Designing a minibinder against a CoA-binding domain

A phenylalanine stands out from a helix of the target, a CoA-binding domain-containing protein from Methanosarcinaceae, at a site that also holds two tryptophans and several lysines. All structures and outcomes here are computed predictions, untested by experiment.

Target sequence: MATKQEEYLERDNLVVITDGTKPAMKWTIDELKKRNLTVHVVDLSDKPAPGSLTDIADLPETAENVIIGVTKTDPAKIIENLVSRGIINFWVHWKTDTSAVENLASEPGMDIITGKCPMMYLGKSMSIHGFHRAIARSLGKY

Starting binder, 94 residues: GELTLSFVEFLFDALIDTLEYLDDGDDDDDAYLLFGFFDDDDFDEEDYKDQAQELLEIFEFLYEAPNGVELFRKFFKNNPEFFKFFLEMAKKAR

Each design is made from the best design so far and compared with it. Mutated residues always belong to the binder, and the residues they touch belong to the target.

1. How do aspartate 23 to valine and phenylalanine 75 to isoleucine change binding? Asp23, in helix 1, has no stable contact; Phe75, in helix 4, rests on target Phe131 and Ala134. Result: They greatly boost predicted binding, and both are kept. Ile75 holds those contacts and adds target Ile135. Its branched side chain may fit this nonpolar surface better, though Val23 could share the credit.

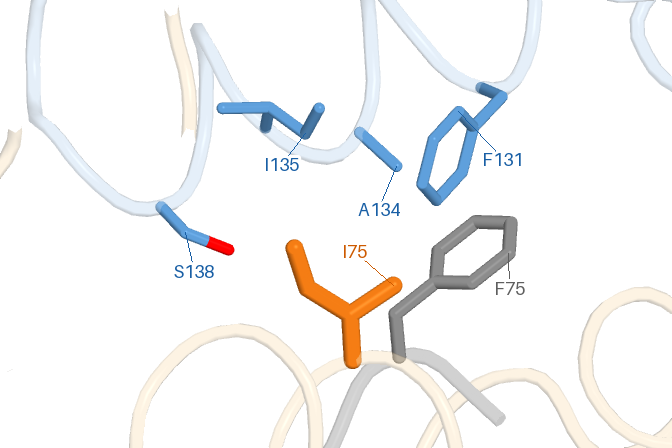
Phenylalanine 75 (gray) to isoleucine (orange), with target Phe131, Ala134, Ile135 and Ser138 in blue. Dashes in these pictures mark polar contacts in a single prediction; the text follows the consensus of the predictions, so the two can differ.

2. Does binding go down with phenylalanine 61 to arginine and isoleucine 75 back to phenylalanine? Phe61, in helix 3, touches target Trp94, His132, Ile135 and Leu139; Ile75 touches Phe131, Ala134 and Ile135. Result: Yes, predicted binding drops, and neither is kept. Phe75 retains the same partners, but Arg61 loses its packing and sits near target Lys141. Lost nonpolar contact and charge repulsion are the likely costs.

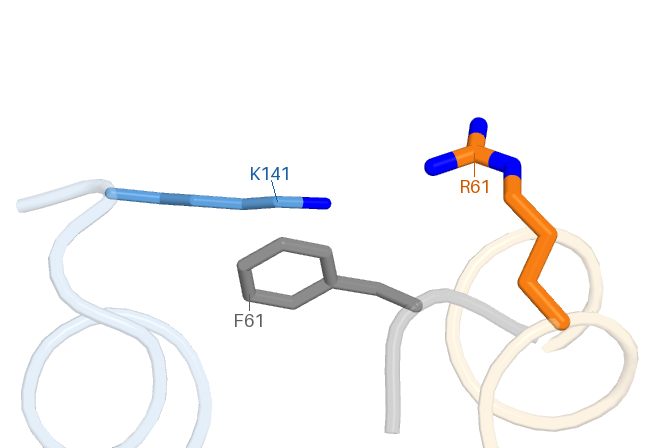
Phenylalanine 61 to arginine near target Lys141, with the old binder laid onto the new pose.

3. What do aspartate 39 to asparagine and phenylalanine 82 to leucine do to affinity? Loop residue Asp39 grazes target Lys124; Phe82, in helix 5, covers Met126, Gly130 and Phe131. Result: They lower predicted affinity and are dropped. Asn39 hydrogen-bonds to target Lys124, while Leu82 misses Gly130. A flat ring may cover that glycine better than leucine can.

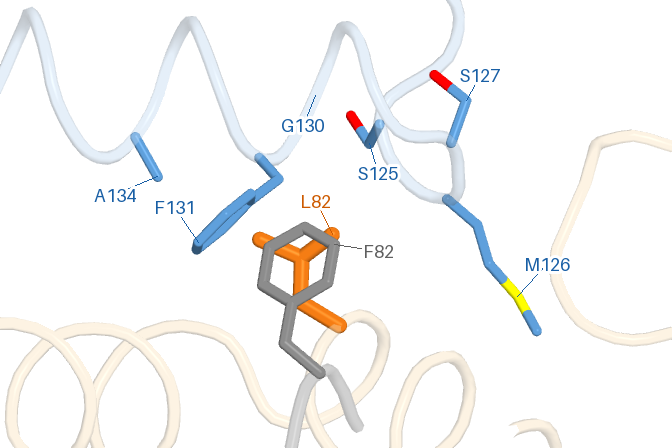
Phenylalanine 82 to leucine, with target Met126, Gly130 and Phe131.

4. Is there any benefit from aspartate 50 to asparagine and glutamine 51 to glutamate? Both helix 3 residues touch target Trp27, and Asp50 also meets Pro23 and forms a salt bridge with Lys26. Result: None; the pair is a predicted liability and is discarded. Their packing survives, but target Lys26 loses its salt bridges to binder positions 50 and 47. Moving the negative charge one position along apparently cannot replace them.

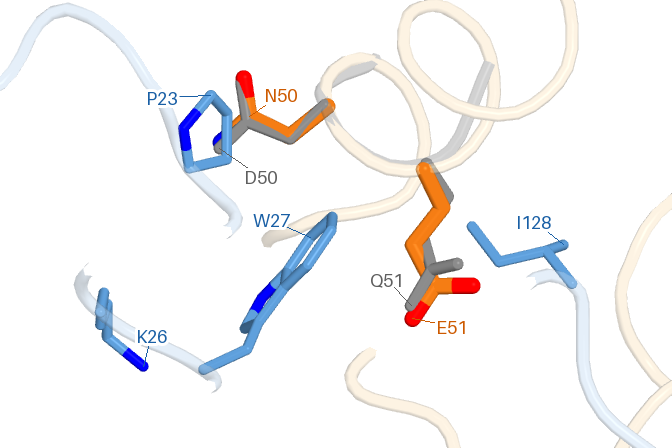
Aspartate 50 to asparagine and glutamine 51 to glutamate, with target Pro23, Lys26 and Trp27.

5. Is aspartate 40 to valine with glutamate 54 to asparagine a gain, a loss or neutral? Loop residue Asp40 has no lasting contact; Glu54, in helix 3, lies against target Trp27 and Ile128. Result: A predicted loss, not carried forward. Val40 finds no partner, and Asn54 touches only Trp27, probably being too short to span both target residues.

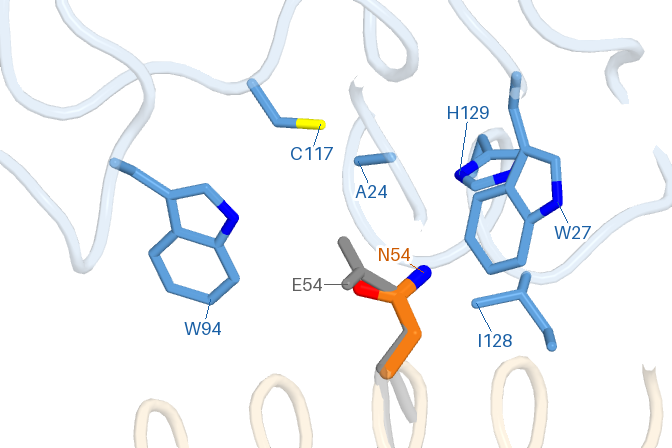
Glutamate 54 to asparagine, with target Trp27, Ile128 and His129.

6. How do phenylalanine 38 to tryptophan, alanine 65 to glycine and isoleucine 75 to valine change binding? From their loops, Phe38 touches target Ser127 and Ile128, and Ala65 touches Leu139; Ile75 meets Phe131, Ala134 and Ile135. Result: They leave predicted binding about as it is, and none is kept. Trp38 holds its partners, Gly65 loses Leu139, and Val75 loses Ala134. Binder Phe76 newly reaches target Phe131, perhaps offsetting the losses.

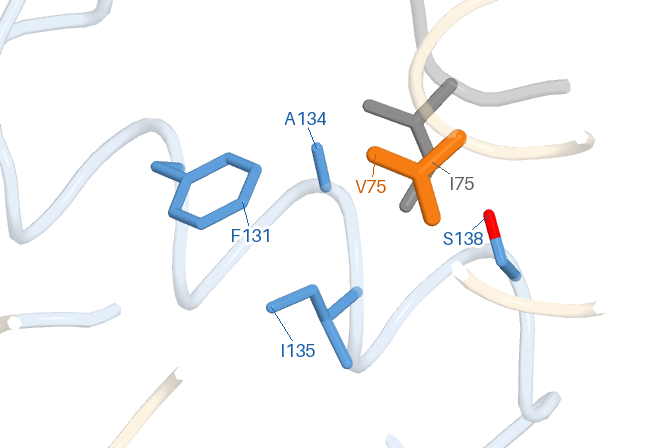
Isoleucine 75 to valine, with target Phe131, Ala134 and Ile135.

7. Does binding go down with phenylalanine 38 to asparagine and asparagine 79 to glycine? Phe38 leans on target Ser127 and Ile128; loop residue Asn79 brushes Ala134. Result: Yes, predicted binding drops sharply, and both are dropped. Neither new residue holds a contact. Losing the ring's packing with nothing in return probably hurts, and glycine may also loosen its loop.

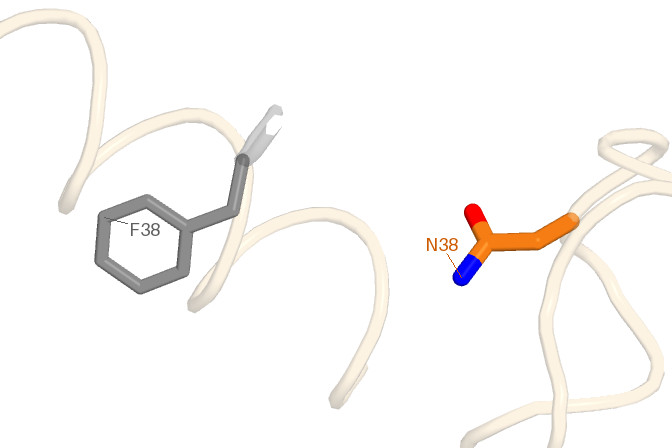
Phenylalanine 38 to asparagine, with the old binder laid onto the new pose and no target residue near enough to draw.

8. What do tyrosine 63 to lysine, alanine 65 to glutamine and phenylalanine 86 to leucine do to affinity? Tyr63, in helix 3, has no regular partner; Ala65 touches target Leu139, and Phe86, in helix 5, touches Phe131. Result: They lower predicted affinity and are discarded. Lys63 gains no contact and Gln65 keeps Leu139, but Leu86 falls short of Phe131, a plausible cause. Binder Glu57 and Ile58 also lose packing against target Lys95 and Ile128, respectively.

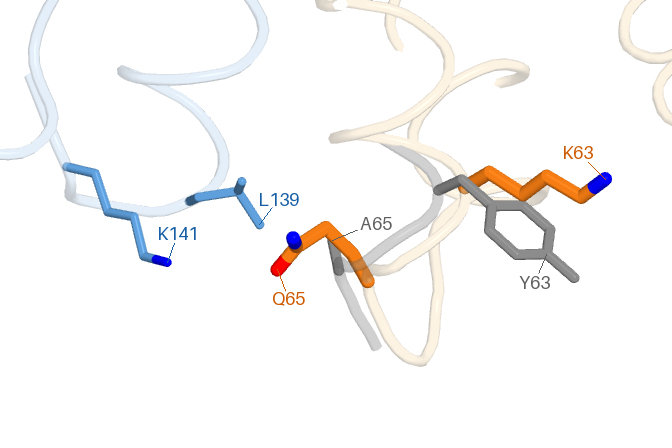
Alanine 65 to glutamine and tyrosine 63 to lysine, with target Leu139 and Lys141.

9. Is there any benefit from aspartate 47 to isoleucine and glutamine 51 to isoleucine? Loop residue Asp47 has a salt bridge with target Lys26 and a hydrogen bond to Trp27, which Gln51 also touches. Result: None; they are a large predicted liability and are not kept. Ile47 loses both interactions. Ile51 adds target Ile128, but binder Glu54 loses it. Removing the acid beside Lys26 is the likelier problem.

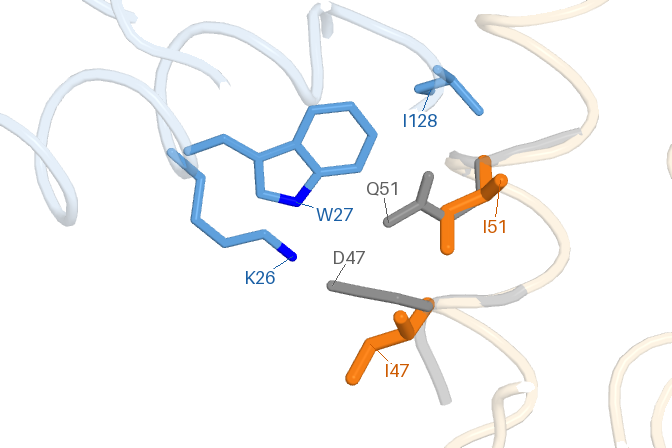
Glutamine 51 and aspartate 47 to isoleucine, with target Lys26, Trp27 and Ile128.

10. Is aspartate 47 to glycine with phenylalanine 61 to methionine a gain, a loss or neutral? Asp47 pairs with target Lys26 and Trp27; Phe61 sits among Trp94, His132, Ile135 and Leu139. Result: A predicted loss, so the best design so far stands. Gly47 loses both partners, while Met61 keeps all but His132. The missing acid, the missing ring or both may be responsible.

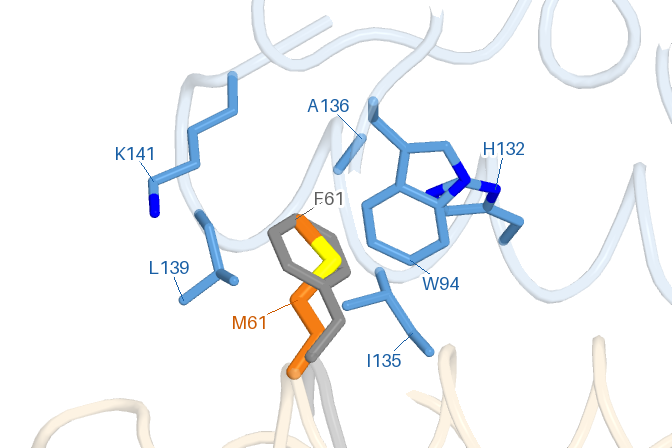
Phenylalanine 61 to methionine, with target Trp94, His132, Ile135 and Leu139.

11. How do alanine 65 to valine and isoleucine 75 to histidine change binding? Ala65 meets target Leu139; Ile75 rests on Phe131, Ala134 and Ile135. Result: They severely erode predicted binding and are dropped. The binder cannot be placed reliably, so no contacts explain this. Polar histidine may suit the nonpolar patch poorly, but valine could contribute.

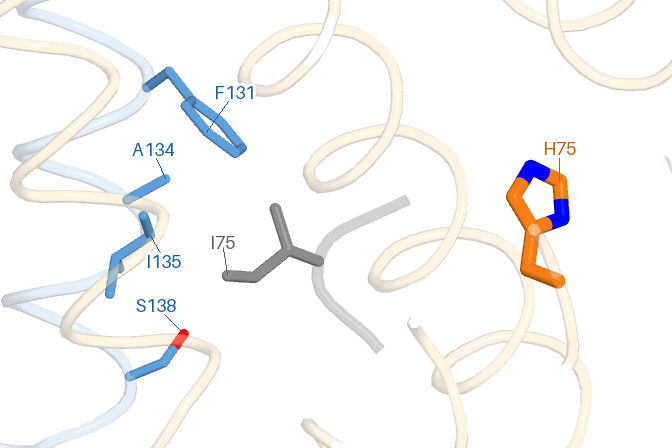
Isoleucine 75 to histidine, laid onto the earlier design's pose, with target Phe131, Ala134 and Ile135.

12. Does binding go down with phenylalanine 38 to threonine, leucine 71 to tyrosine and phenylalanine 82 to tyrosine? Phe38 touches target Ser127 and Ile128; Leu71, in helix 4, touches Leu139; Phe82 covers Met126, Gly130 and Phe131. Result: No, predicted binding holds about steady, and none is kept. Thr38 only skims the target, but Tyr71 adds Ser138, and Tyr82 hydrogen-bonds to the backbone of Ser125 and Gly130. Binder Phe37 and Asp39 also gain hydrogen bonds. Together these may compensate for the lost ring.

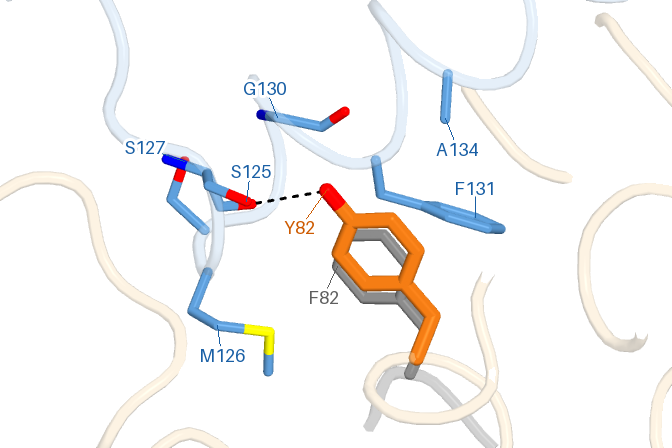
Phenylalanine 82 to tyrosine, with target Ser125, Met126, Gly130 and Phe131.

13. What do phenylalanine 72 to leucine and phenylalanine 76 to arginine do to affinity? In helix 4, Phe72 touches target Phe131, while Phe76 has no persistent contact. Result: They lower predicted affinity and are discarded. Neither new residue engages the target, and binder Ile75 also loses Phe131. Thinner packing around that ring probably outweighs a new hydrogen bond from binder Lys74 to target Ser138.

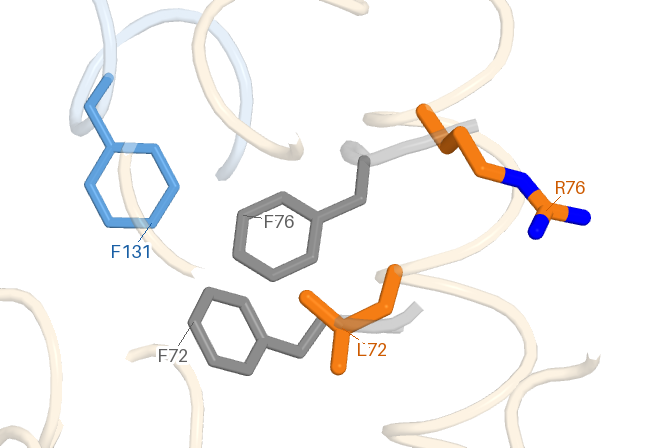
Phenylalanine 72 to leucine and phenylalanine 76 to arginine, with target Phe131.

14. Is there any benefit from aspartate 50 to phenylalanine, leucine 62 to valine and glutamate 81 to tyrosine? Asp50 pairs with target Lys26 and touches Pro23 and Trp27; Leu62, in helix 3, meets Ile135; Glu81, in helix 5, meets Met126. Result: None; they are a large predicted liability and are dropped. The modelled pose is too uncertain to show contacts. Removing the salt bridge is one suspect, but no mutation can be singled out.

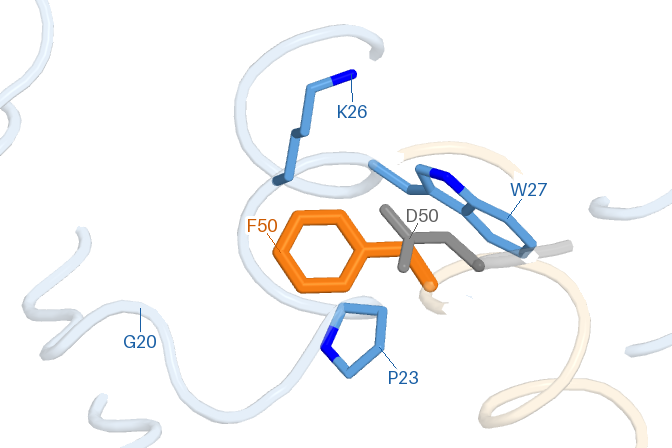
Aspartate 50 to phenylalanine, with target Pro23, Lys26 and Trp27.

15. Are glutamate 9 to serine, aspartate 26 to proline and alanine 65 to tyrosine together a gain, a loss or neutral? Glu9, in helix 1, and loop residue Asp26 lack stable contacts; Ala65 touches target Leu139. Result: A predicted gain, and all three are kept. Only Tyr65 touches the target, still at Leu139, and some interactions elsewhere disappear, so the contacts do not explain the improvement. Tyrosine may cover more surface, or proline may stiffen its loop.

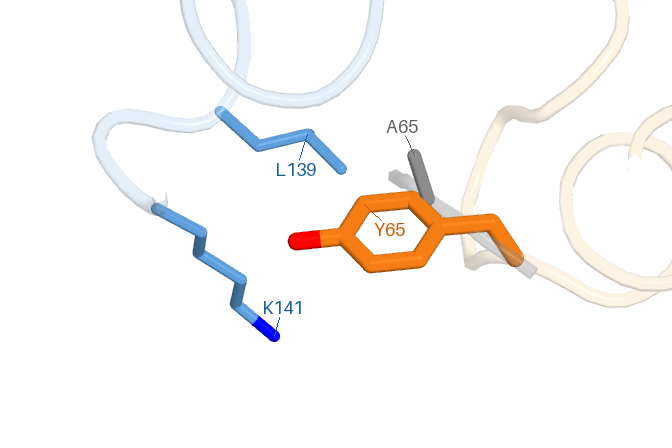
Alanine 65 to tyrosine, with target Leu139 and Lys141.

16. How do phenylalanine 59 to leucine and asparagine 79 to isoleucine change binding? Phe59, in helix 3, lies against target Phe131; Asn79 grazes Ala134. Result: They boost predicted binding, and both are kept. Leu59 retains Phe131, and Ile79 brushes Met126 and Ala134. Binder Asp40 now touches target Ser127 and hydrogen-bonds to the Ile128 backbone, while binder Glu54 reaches His129, suggesting that the binder settles more snugly.

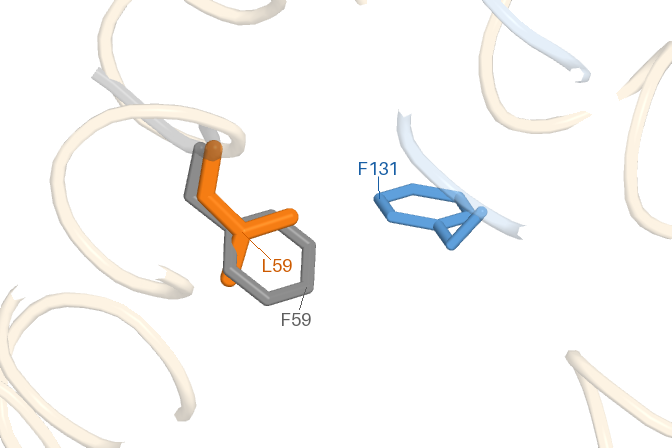
Phenylalanine 59 to leucine, with target Phe131.

Design 16 is the best overall, with predicted binding far better than at the start. It carries the mutations of designs 1, 15 and 16: Ser9, Val23, Pro26, Leu59, Tyr65, Ile75 and Ile79.

Final sequence: GELTLSFVSFLFDALIDTLEYLVDGPDDDDAYLLFGFFDDDDFDEEDYKDQAQELLEILEFLYEYPNGVELFRKIFKNIPEFFKFFLEMAKKAR

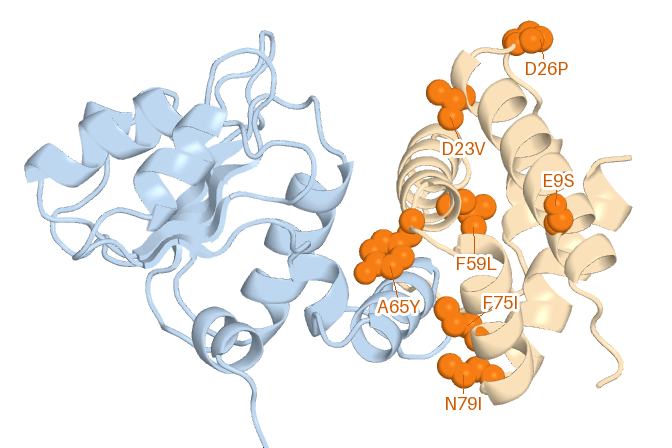
The final complex, with the target pale blue, the binder pale orange and side chains that differ from the start as orange spheres.

What does this target want from a binder? Mutations always come in groups here, so each preference is an inference. The predictions favor nonpolar side chains around target Phe131 and Ile135: aromatic rings at binder positions 72, 82 and 86, and branched aliphatic residues at 59 and 75, alongside Ile58 and Leu62. They also favor phenylalanine at binder position 61, against target Trp94 and Leu139, and a ring at 38 unless other contacts make up for it.

At the polar edge, they favor binder aspartates at 47 and 50 for target Lys26, and glutamate's reach at 54 beside target Trp27. They disfavor removing those acids, placing a positive charge at 61 near target Lys141, putting histidine at 75, or shortening side chains until they no longer reach target Phe131.